# Nanobody variants against a DUF7296 family protein

The target is a DUF7296 family protein from Clostridium perfringens.

Target sequence: MFYSLPQFNSGGRYIVNDKIGHFIIIEAQTASEARRRAYEITKDYMSYCPCCGYRWDYDSLDDEGETFPNIWGEPINNRSARVYYLDGRIEKHGD

Starting nanobody, numbered sequentially rather than by an antibody scheme: DVQLVESGGGLVQPGGSLRLSCAASESISSIKYVAWYRQGPGEQRELVAVIFRNNNSYYADSVKGRFTISRDNAKNMVYLLMSNLRPEDTAVYYCNRAAREPWGQGTQVTVSS

Backbone model:
Amino acid sequence: MFYSLPQFNSGGRYIVNDKIGHFIIIEAQTASEARRRAYEITKDYMSYCPCCGYRWDYDSLDDEGETFPNIWGEPINNRSARVYYLDGRIEKHGD
Amino acid sequence: DVQLVESGGGLVQPGGSLRLSCAASESISSIKYVAWYRQGPGEQRELVAVIFRNNNSYYADSVKGRFTISRDNAKNMVYLLMSNLRPEDTAVYYCNRAAREPWGQGTQVTVSS
Repeated sequence: MFYSLPQFNSGGRYIVNDKIGHFIIIEAQTASEARRRAYEITKDYMSYCPCCGYRWDYDSLDDEGETFPNIWGEPINNRSARVYYLDGRIEKHGD
Repeated sequence: DVQLVESGGGLVQPGGSLRLSCAASESISSIKYVAWYRQGPGEQRELVAVIFRNNNSYYADSVKGRFTISRDNAKNMVYLLMSNLRPEDTAVYYCNRAAREPWGQGTQVTVSS
């Protein structure tokens, strides 16, 4: 199953690099495992802004998942995303 | 299963504004997020905006700066305030948890001179 985590705007900008996009999409067997992996992927990119809050909020991770890489049930299309597969491959989308 | 019912669509001139409503059959305070989607004539449905339980929001690039999504937990409502509307915003608008069945009937928004 594939689970989506959005990046929130913290401090007026988004971080985009080889590991981080506007969305982090994780292949995992459970939402709990996906959430744990999401933390490990994003913890070094965390920030807080008083007006905007935290860059990553793991409660926002999609709990139901899909059989395909997705953003809230829709295909990724041209949106900024990084897909983390079970085999360790990272697939880069958009930017 | 949460039922979501859309309303508030109509005909509006370019540059105008509308507020769409999404009424939930269950408390939205327990729902992690609610999203608005739209489908224009002959087009695939596309994600428009998302409101999260923590009140953070996401917007598609095509509507960012013009649309505002919000929620009212006491009224069990999610709103989409659309400003500076353009002809390309013409579509049937739907609210849904994650693009999953069942879909509501939607509410038609037509932006035309």

All structures and binding effects described here are computed, and only experiments could confirm them.

## A99G

A99G brings no predicted change in binding from the baseline, the best design so far, which at this point is the starting nanobody. In the binder's CDR3, A99 rests against target G73 and E74, whereas glycine only grazes target W72. Binder K32 gains a hydrogen bond to the backbone of target L61, while the salt bridges from binder K32 and R100 to target D59 and E64, respectively, disappear. The alanine methyl group seems dispensable here, and the baseline stays.

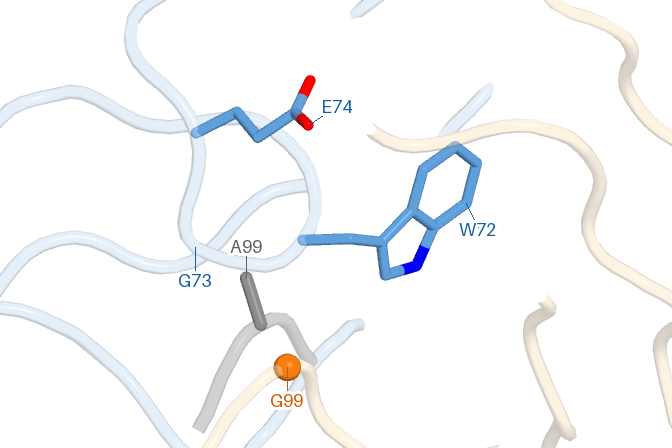
A99G near target W72, G73 and E74, with the old side chain in gray, the new one in orange and target residues in blue. Only one of the repeated predictions is pictured each time, with dashes for its possible hydrogen bonds; some don't hold up in repeat predictions, and the text doesn't count them.

## Y33F and N54D

Y33F with N54D leaves the binder's predicted hold on the target looser. In the baseline, binder Y33 in CDR1 hydrogen-bonds to target D62 and packs against D62 and W72, while binder N54 in CDR2 hydrogen-bonds to target D57. The candidate cannot be placed reliably on the target. Phenylalanine lacks the tyrosine hydroxyl, and aspartate would bring a negative charge beside target D57, but their effects cannot be separated. Neither change is kept.

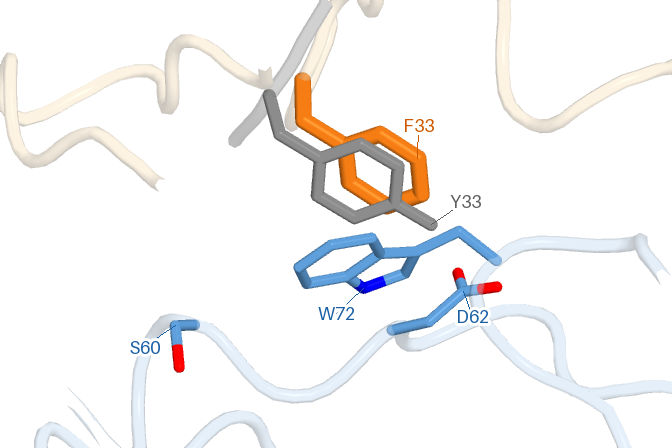
Y33F with target S60, D62 and W72.

## R53S

As a variant of the baseline, R53S is predicted to be a weaker binder. R53, in the binder's CDR2, forms a salt bridge with target D59, which a short, neutral serine cannot reproduce. No dependable binding geometry emerges, suggesting that this particular baseline relies on the charge pair. Arginine stays.

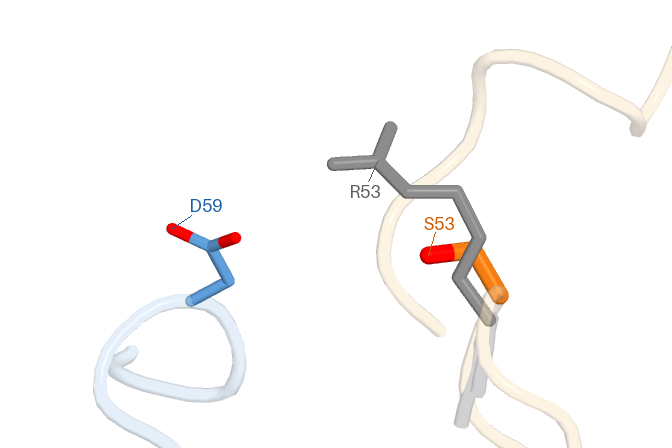
R53S with target D59.

## K32Y

With K32Y, the binder's predicted affinity falls. In the binder's CDR1, K32 packs against target D59 and D63, forms salt bridges with them and hydrogen-bonds to the D59 backbone. It also lies near the like charge of target R35. Tyrosine would remove that repulsion, but the candidate's position on the target becomes uncertain. Attraction to the aspartates probably outweighs the cost of the nearby arginine, and lysine is retained.

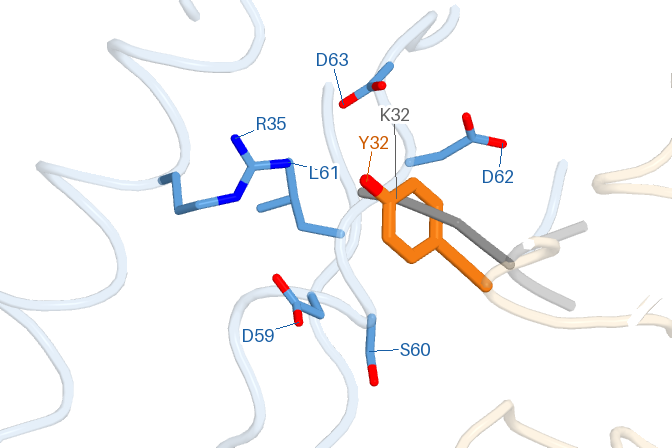
K32Y with target R35 and the stretch from D59 to D63.

## F52L

F52L makes no appreciable difference to predicted binding. The ring of F52, in the binder's CDR2, sits against target P6, F8, S60 and W72. Leucine preserves the packing with F8 and S60 but loses P6 and W72, and binder K32 loses its salt bridge to target D59. The contacts do not explain why these losses cost so little. The baseline is unchanged.

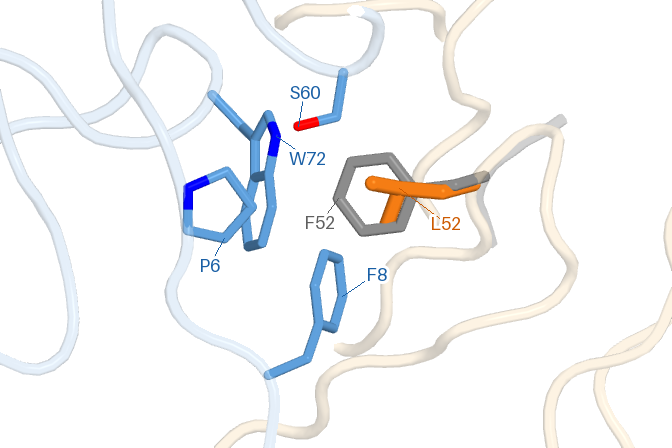
F52L with target P6, F8, S60 and W72.

## R97S

R97S loosens the binder's modelled grip on the target. Binder R97, in CDR3, pairs with target E64 through a salt bridge. Serine has neither the reach nor the charge for this, which may be why the candidate yields no reliable complex. The change is discarded.

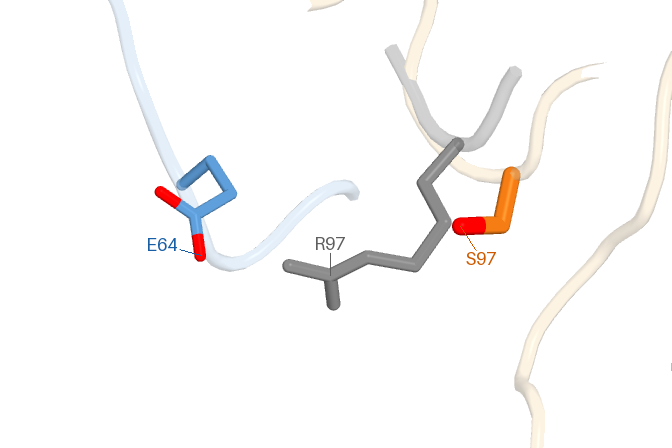
R97S with target E64.

## R100P

The R100P candidate is expected to bind more weakly than the baseline. R100, in the binder's CDR3, packs against target E64, forms salt bridges with E64 and E66, and hydrogen-bonds to the G65 backbone. With proline, the binding arrangement is unresolved. Proline removes the charge and the hydrogen-bond donors and also restricts the loop's backbone, any of which could contribute. The baseline keeps R100.

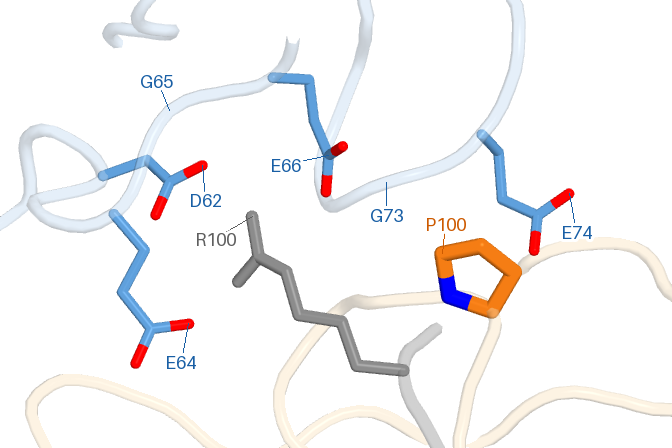
R100P, laid onto the earlier design's pose, with target D62, E64, G65, E66, G73 and E74.

## V50M and N56I

When V50M and N56I are introduced together, predicted affinity drops. Both lie in the binder's CDR2, where V50 packs against target W72 and N56 against target F8. The candidate has no trustworthy placement, so its contacts are unknown. A longer methionine might crowd the tryptophan, or a branched, nonpolar isoleucine might fit poorly where asparagine sat. Neither change is tested alone, and both are dropped.

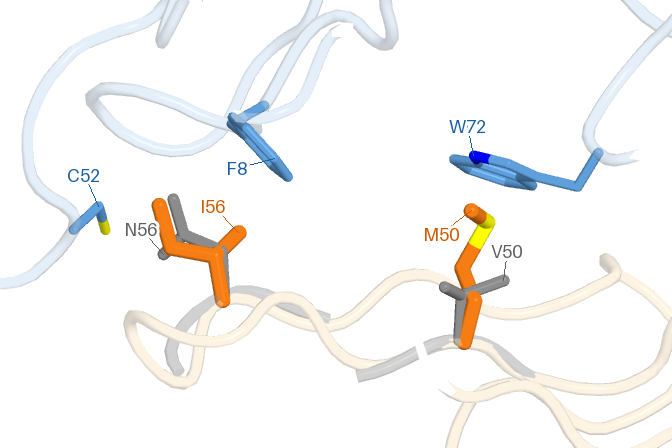
N56I and V50M, laid onto the earlier design's pose, with target F8, C52 and W72.

## Y33V and R100K

Y33V with R100K is a predicted improvement on the baseline. At binder position 33, valine gives up the tyrosine's hydrogen bond to target D62 and only brushes target S60 and W72. Binder K100 still packs against target E64 and bonds to the G65 backbone, while its salt bridges now go to D62 and E66 rather than E64 and E66. Binder A98 gains packing against target W72, and binder K32 loses its bond to the target D59 backbone.

The smaller valine may leave room for CDR3 to settle while lysine preserves the positive charge, although neither change can be credited alone. The tyrosine's hydrogen bond is evidently not essential in this combination. Both changes enter the baseline.

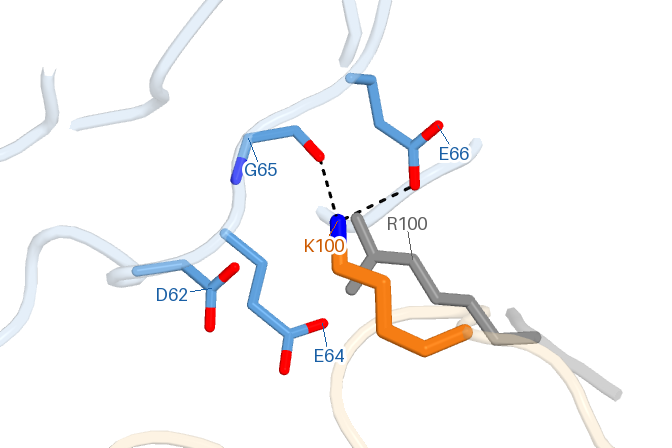
R100K with target D62, E64, G65 and E66.

## R53S with V33 and K100 in place

R53S leaves the predicted hold of the new baseline about as it was. The salt bridge to target D59 goes, and serine makes no lasting contact. Binder V33 gains packing against target D62, binder N56 a hydrogen bond to target D57, and binder Y58 packing against target P6. Meanwhile, binder F52 loses target P6, and binder K32 and K100 lose their salt bridges to target D63 and D62, respectively.

This redistribution may compensate for the missing arginine, whose importance appears to depend on the rest of the binder. The change is not adopted.

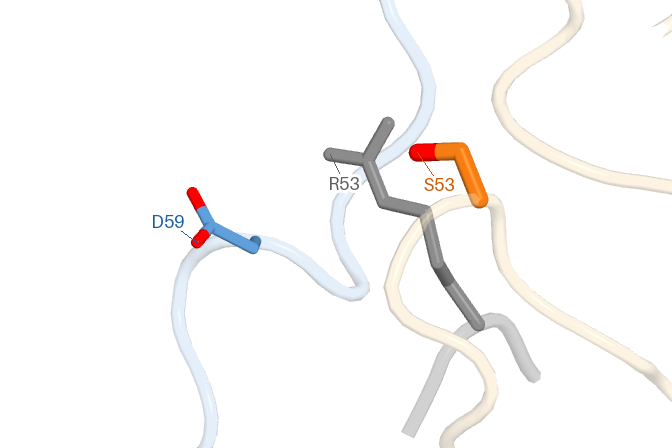
R53S with target D59.

## A99G with V33 and K100 in place

On this baseline, A99G is predicted to be a much stronger binder. The alanine's packing against target G73 gives way to light contact with target E66, W72 and G73. Binder V33 now packs against target D62, binder R97 gains a salt bridge to D62, and binder K100 gains a hydrogen bond to the target E64 backbone. Binder A98 loses its packing against target W72, and binder K100 its salt bridge to target D62.

Glycine's flexibility may let CDR3 fit the acidic target loop more closely. Because the same change was neutral in the starting design, the benefit seems to require V33, K100 or both. G99 joins the baseline.

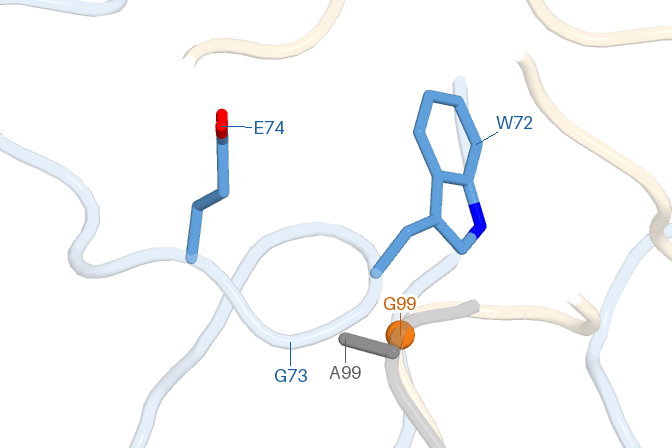
A99G with target W72, G73 and E74.

## G99H and K100D

G99H and K100D together lower predicted affinity. The binder adopts a different pose, with its H99 against target F23 and its D100 in a salt bridge with target R79. These replace the glycine's light contacts and the lysine's bonds to target E64, G65 and E66. Aspartate would probably be repelled by the glutamates, and histidine adds bulk, but their shares of the loss are unknown. The baseline stands.

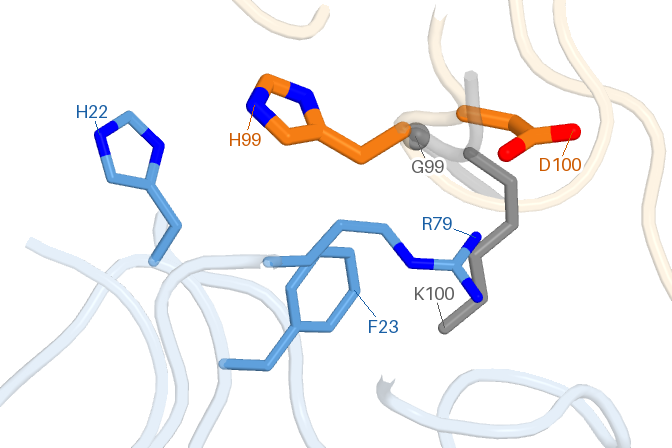
K100D and G99H with target H22, F23 and R79, with the old binder laid onto the new pose.

## F52L with V33, G99 and K100 in place

F52L is now a predicted regression from the baseline. Leucine again keeps target F8 and S60 and loses P6 and W72. Binder K100 regains its salt bridge to target D62 but loses its bond to the E64 backbone, and binder V33 and R97 lose their contacts with target D62.

The contacts that arrived with G99 are thus undone. The aromatic ring may support that arrangement, which would explain why leucine was tolerated in the starting design. F52 stays.

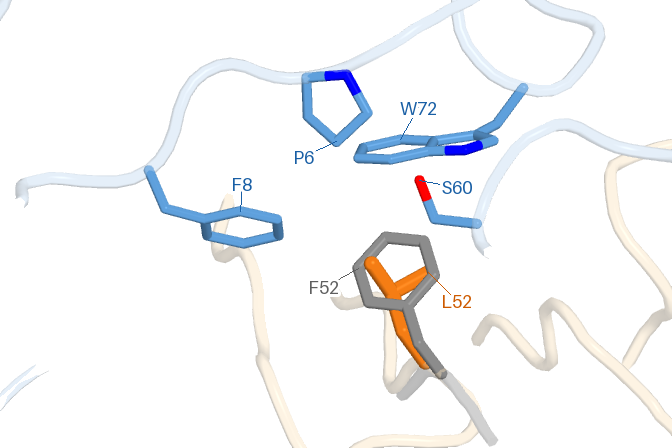
F52L with target P6, F8, S60 and W72.

## K100N

K100N leaves the binder with a looser predicted hold. The lysine's salt bridge to target E66 and its bonds to the E64 and G65 backbone vanish. In a different pose, binder N100 hydrogen-bonds to target N77 and packs against R79. Even a neutral polar residue moves the binder, suggesting that a long, positive side chain here anchors CDR3 on the acidic loop. Lysine is kept.

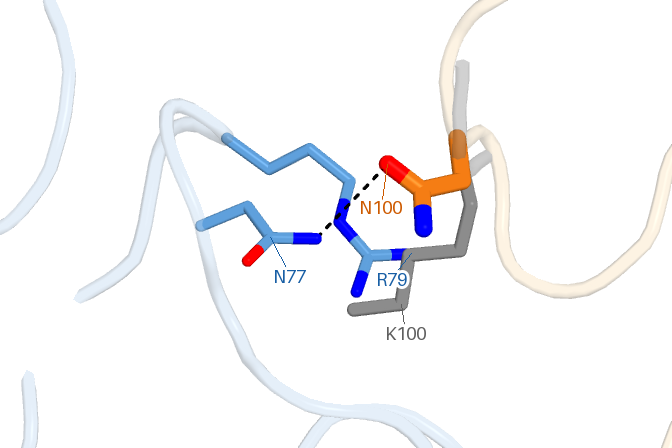
K100N with target N77 and R79, with the old binder laid onto the new pose.

## N54S

The N54S candidate is expected to bind more strongly than the baseline. Serine preserves the hydrogen bond from binder position 54 to target D57, and binder N56 now bonds to D57 as well. The shorter, neutral donor may let this part of CDR2 close around the carboxylate. S54 is carried forward.

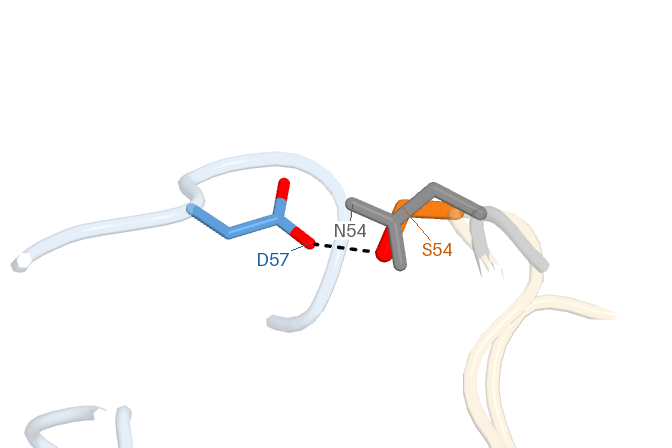
N54S with target D57.

## F52M

With F52M, modelled affinity declines. Methionine still packs against target F8, S60 and W72 but misses P6. Binder V33 shifts from target D62 to S60, and binder A98 gains packing against target D62 and W72. Like leucine, a flexible methionine seems unable to fill this site as the flat ring does once the surrounding changes are present. The baseline retains F52.

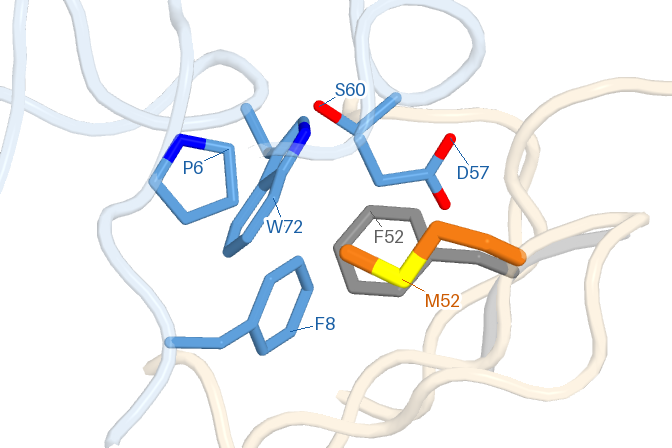
F52M with target P6, F8, D57, S60 and W72.

## Y58F and R97N

Y58F with R97N is a large predicted regression. In the binder's CDR2, F58 packs against target F23 and W72 just as the tyrosine does. Binder N97, however, loses the arginine's salt bridge to target E64 and forms no stable contact. Together with R97S, this points to the lost charge as the likelier cause, though an effect of the missing hydroxyl cannot be excluded. Neither change is kept.

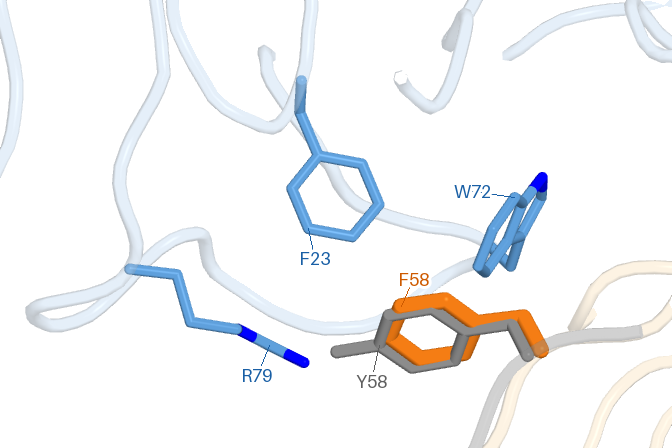
Y58F with target F23, W72 and R79.

## The resulting design

The best design carries Y33V, N54S, A99G and R100K. It is predicted to bind far better than the starting nanobody, and its interface is modelled with confidence.

Final sequence: DVQLVESGGGLVQPGGSLRLSCAASESISSIKVVAWYRQGPGEQRELVAVIFRSNNSYYADSVKGRFTISRDNAKNMVYLLMSNLRPEDTAVYYCNRAGKEPWGQGTQVTVSS

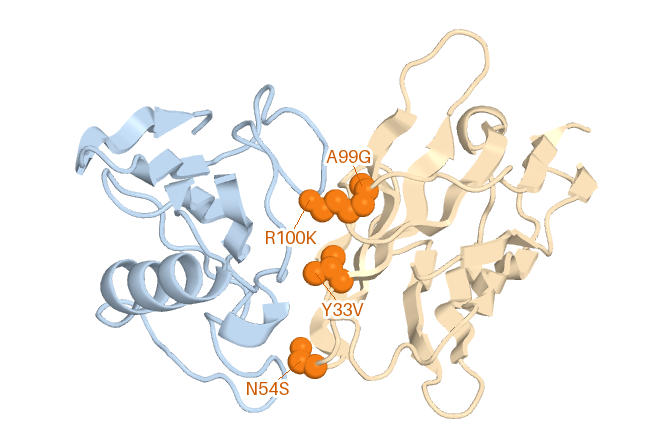
The whole final complex, with the target in pale blue, the binder in pale orange and the side chains that differ from the start as orange spheres.

## What the target wants from a binder

The predictions favor long, positive side chains facing the target's acidic stretch. Binder K32 pairs with target D59 and D63, binder R97 with target E64, and binder K100 with target E66 and the neighboring backbone. Binder R53 also pairs with target D59 but becomes replaceable once V33 and K100 are present. At target D57, the preference is for neutral hydrogen-bond donors, supplied by binder S54 and N56.

Target W72 is the center of the packing, surrounded by binder L47, V50, F52 and Y58, with framework Y37 bonding to its backbone. In the improved designs, an aromatic ring at binder position 52 does best, reaching target P6, F8 and S60 as well. Glycine at binder position 99 is favored in the company of V33 and K100.

The predictions argue against removing the positive charge at binder positions 32, 97 or 100, and against leucine or methionine at 52 in the improved designs. Acidic residues at 54 or 100, histidine at 99, methionine at 50 and isoleucine at 56 also warrant caution, although each is tested only as part of a pair.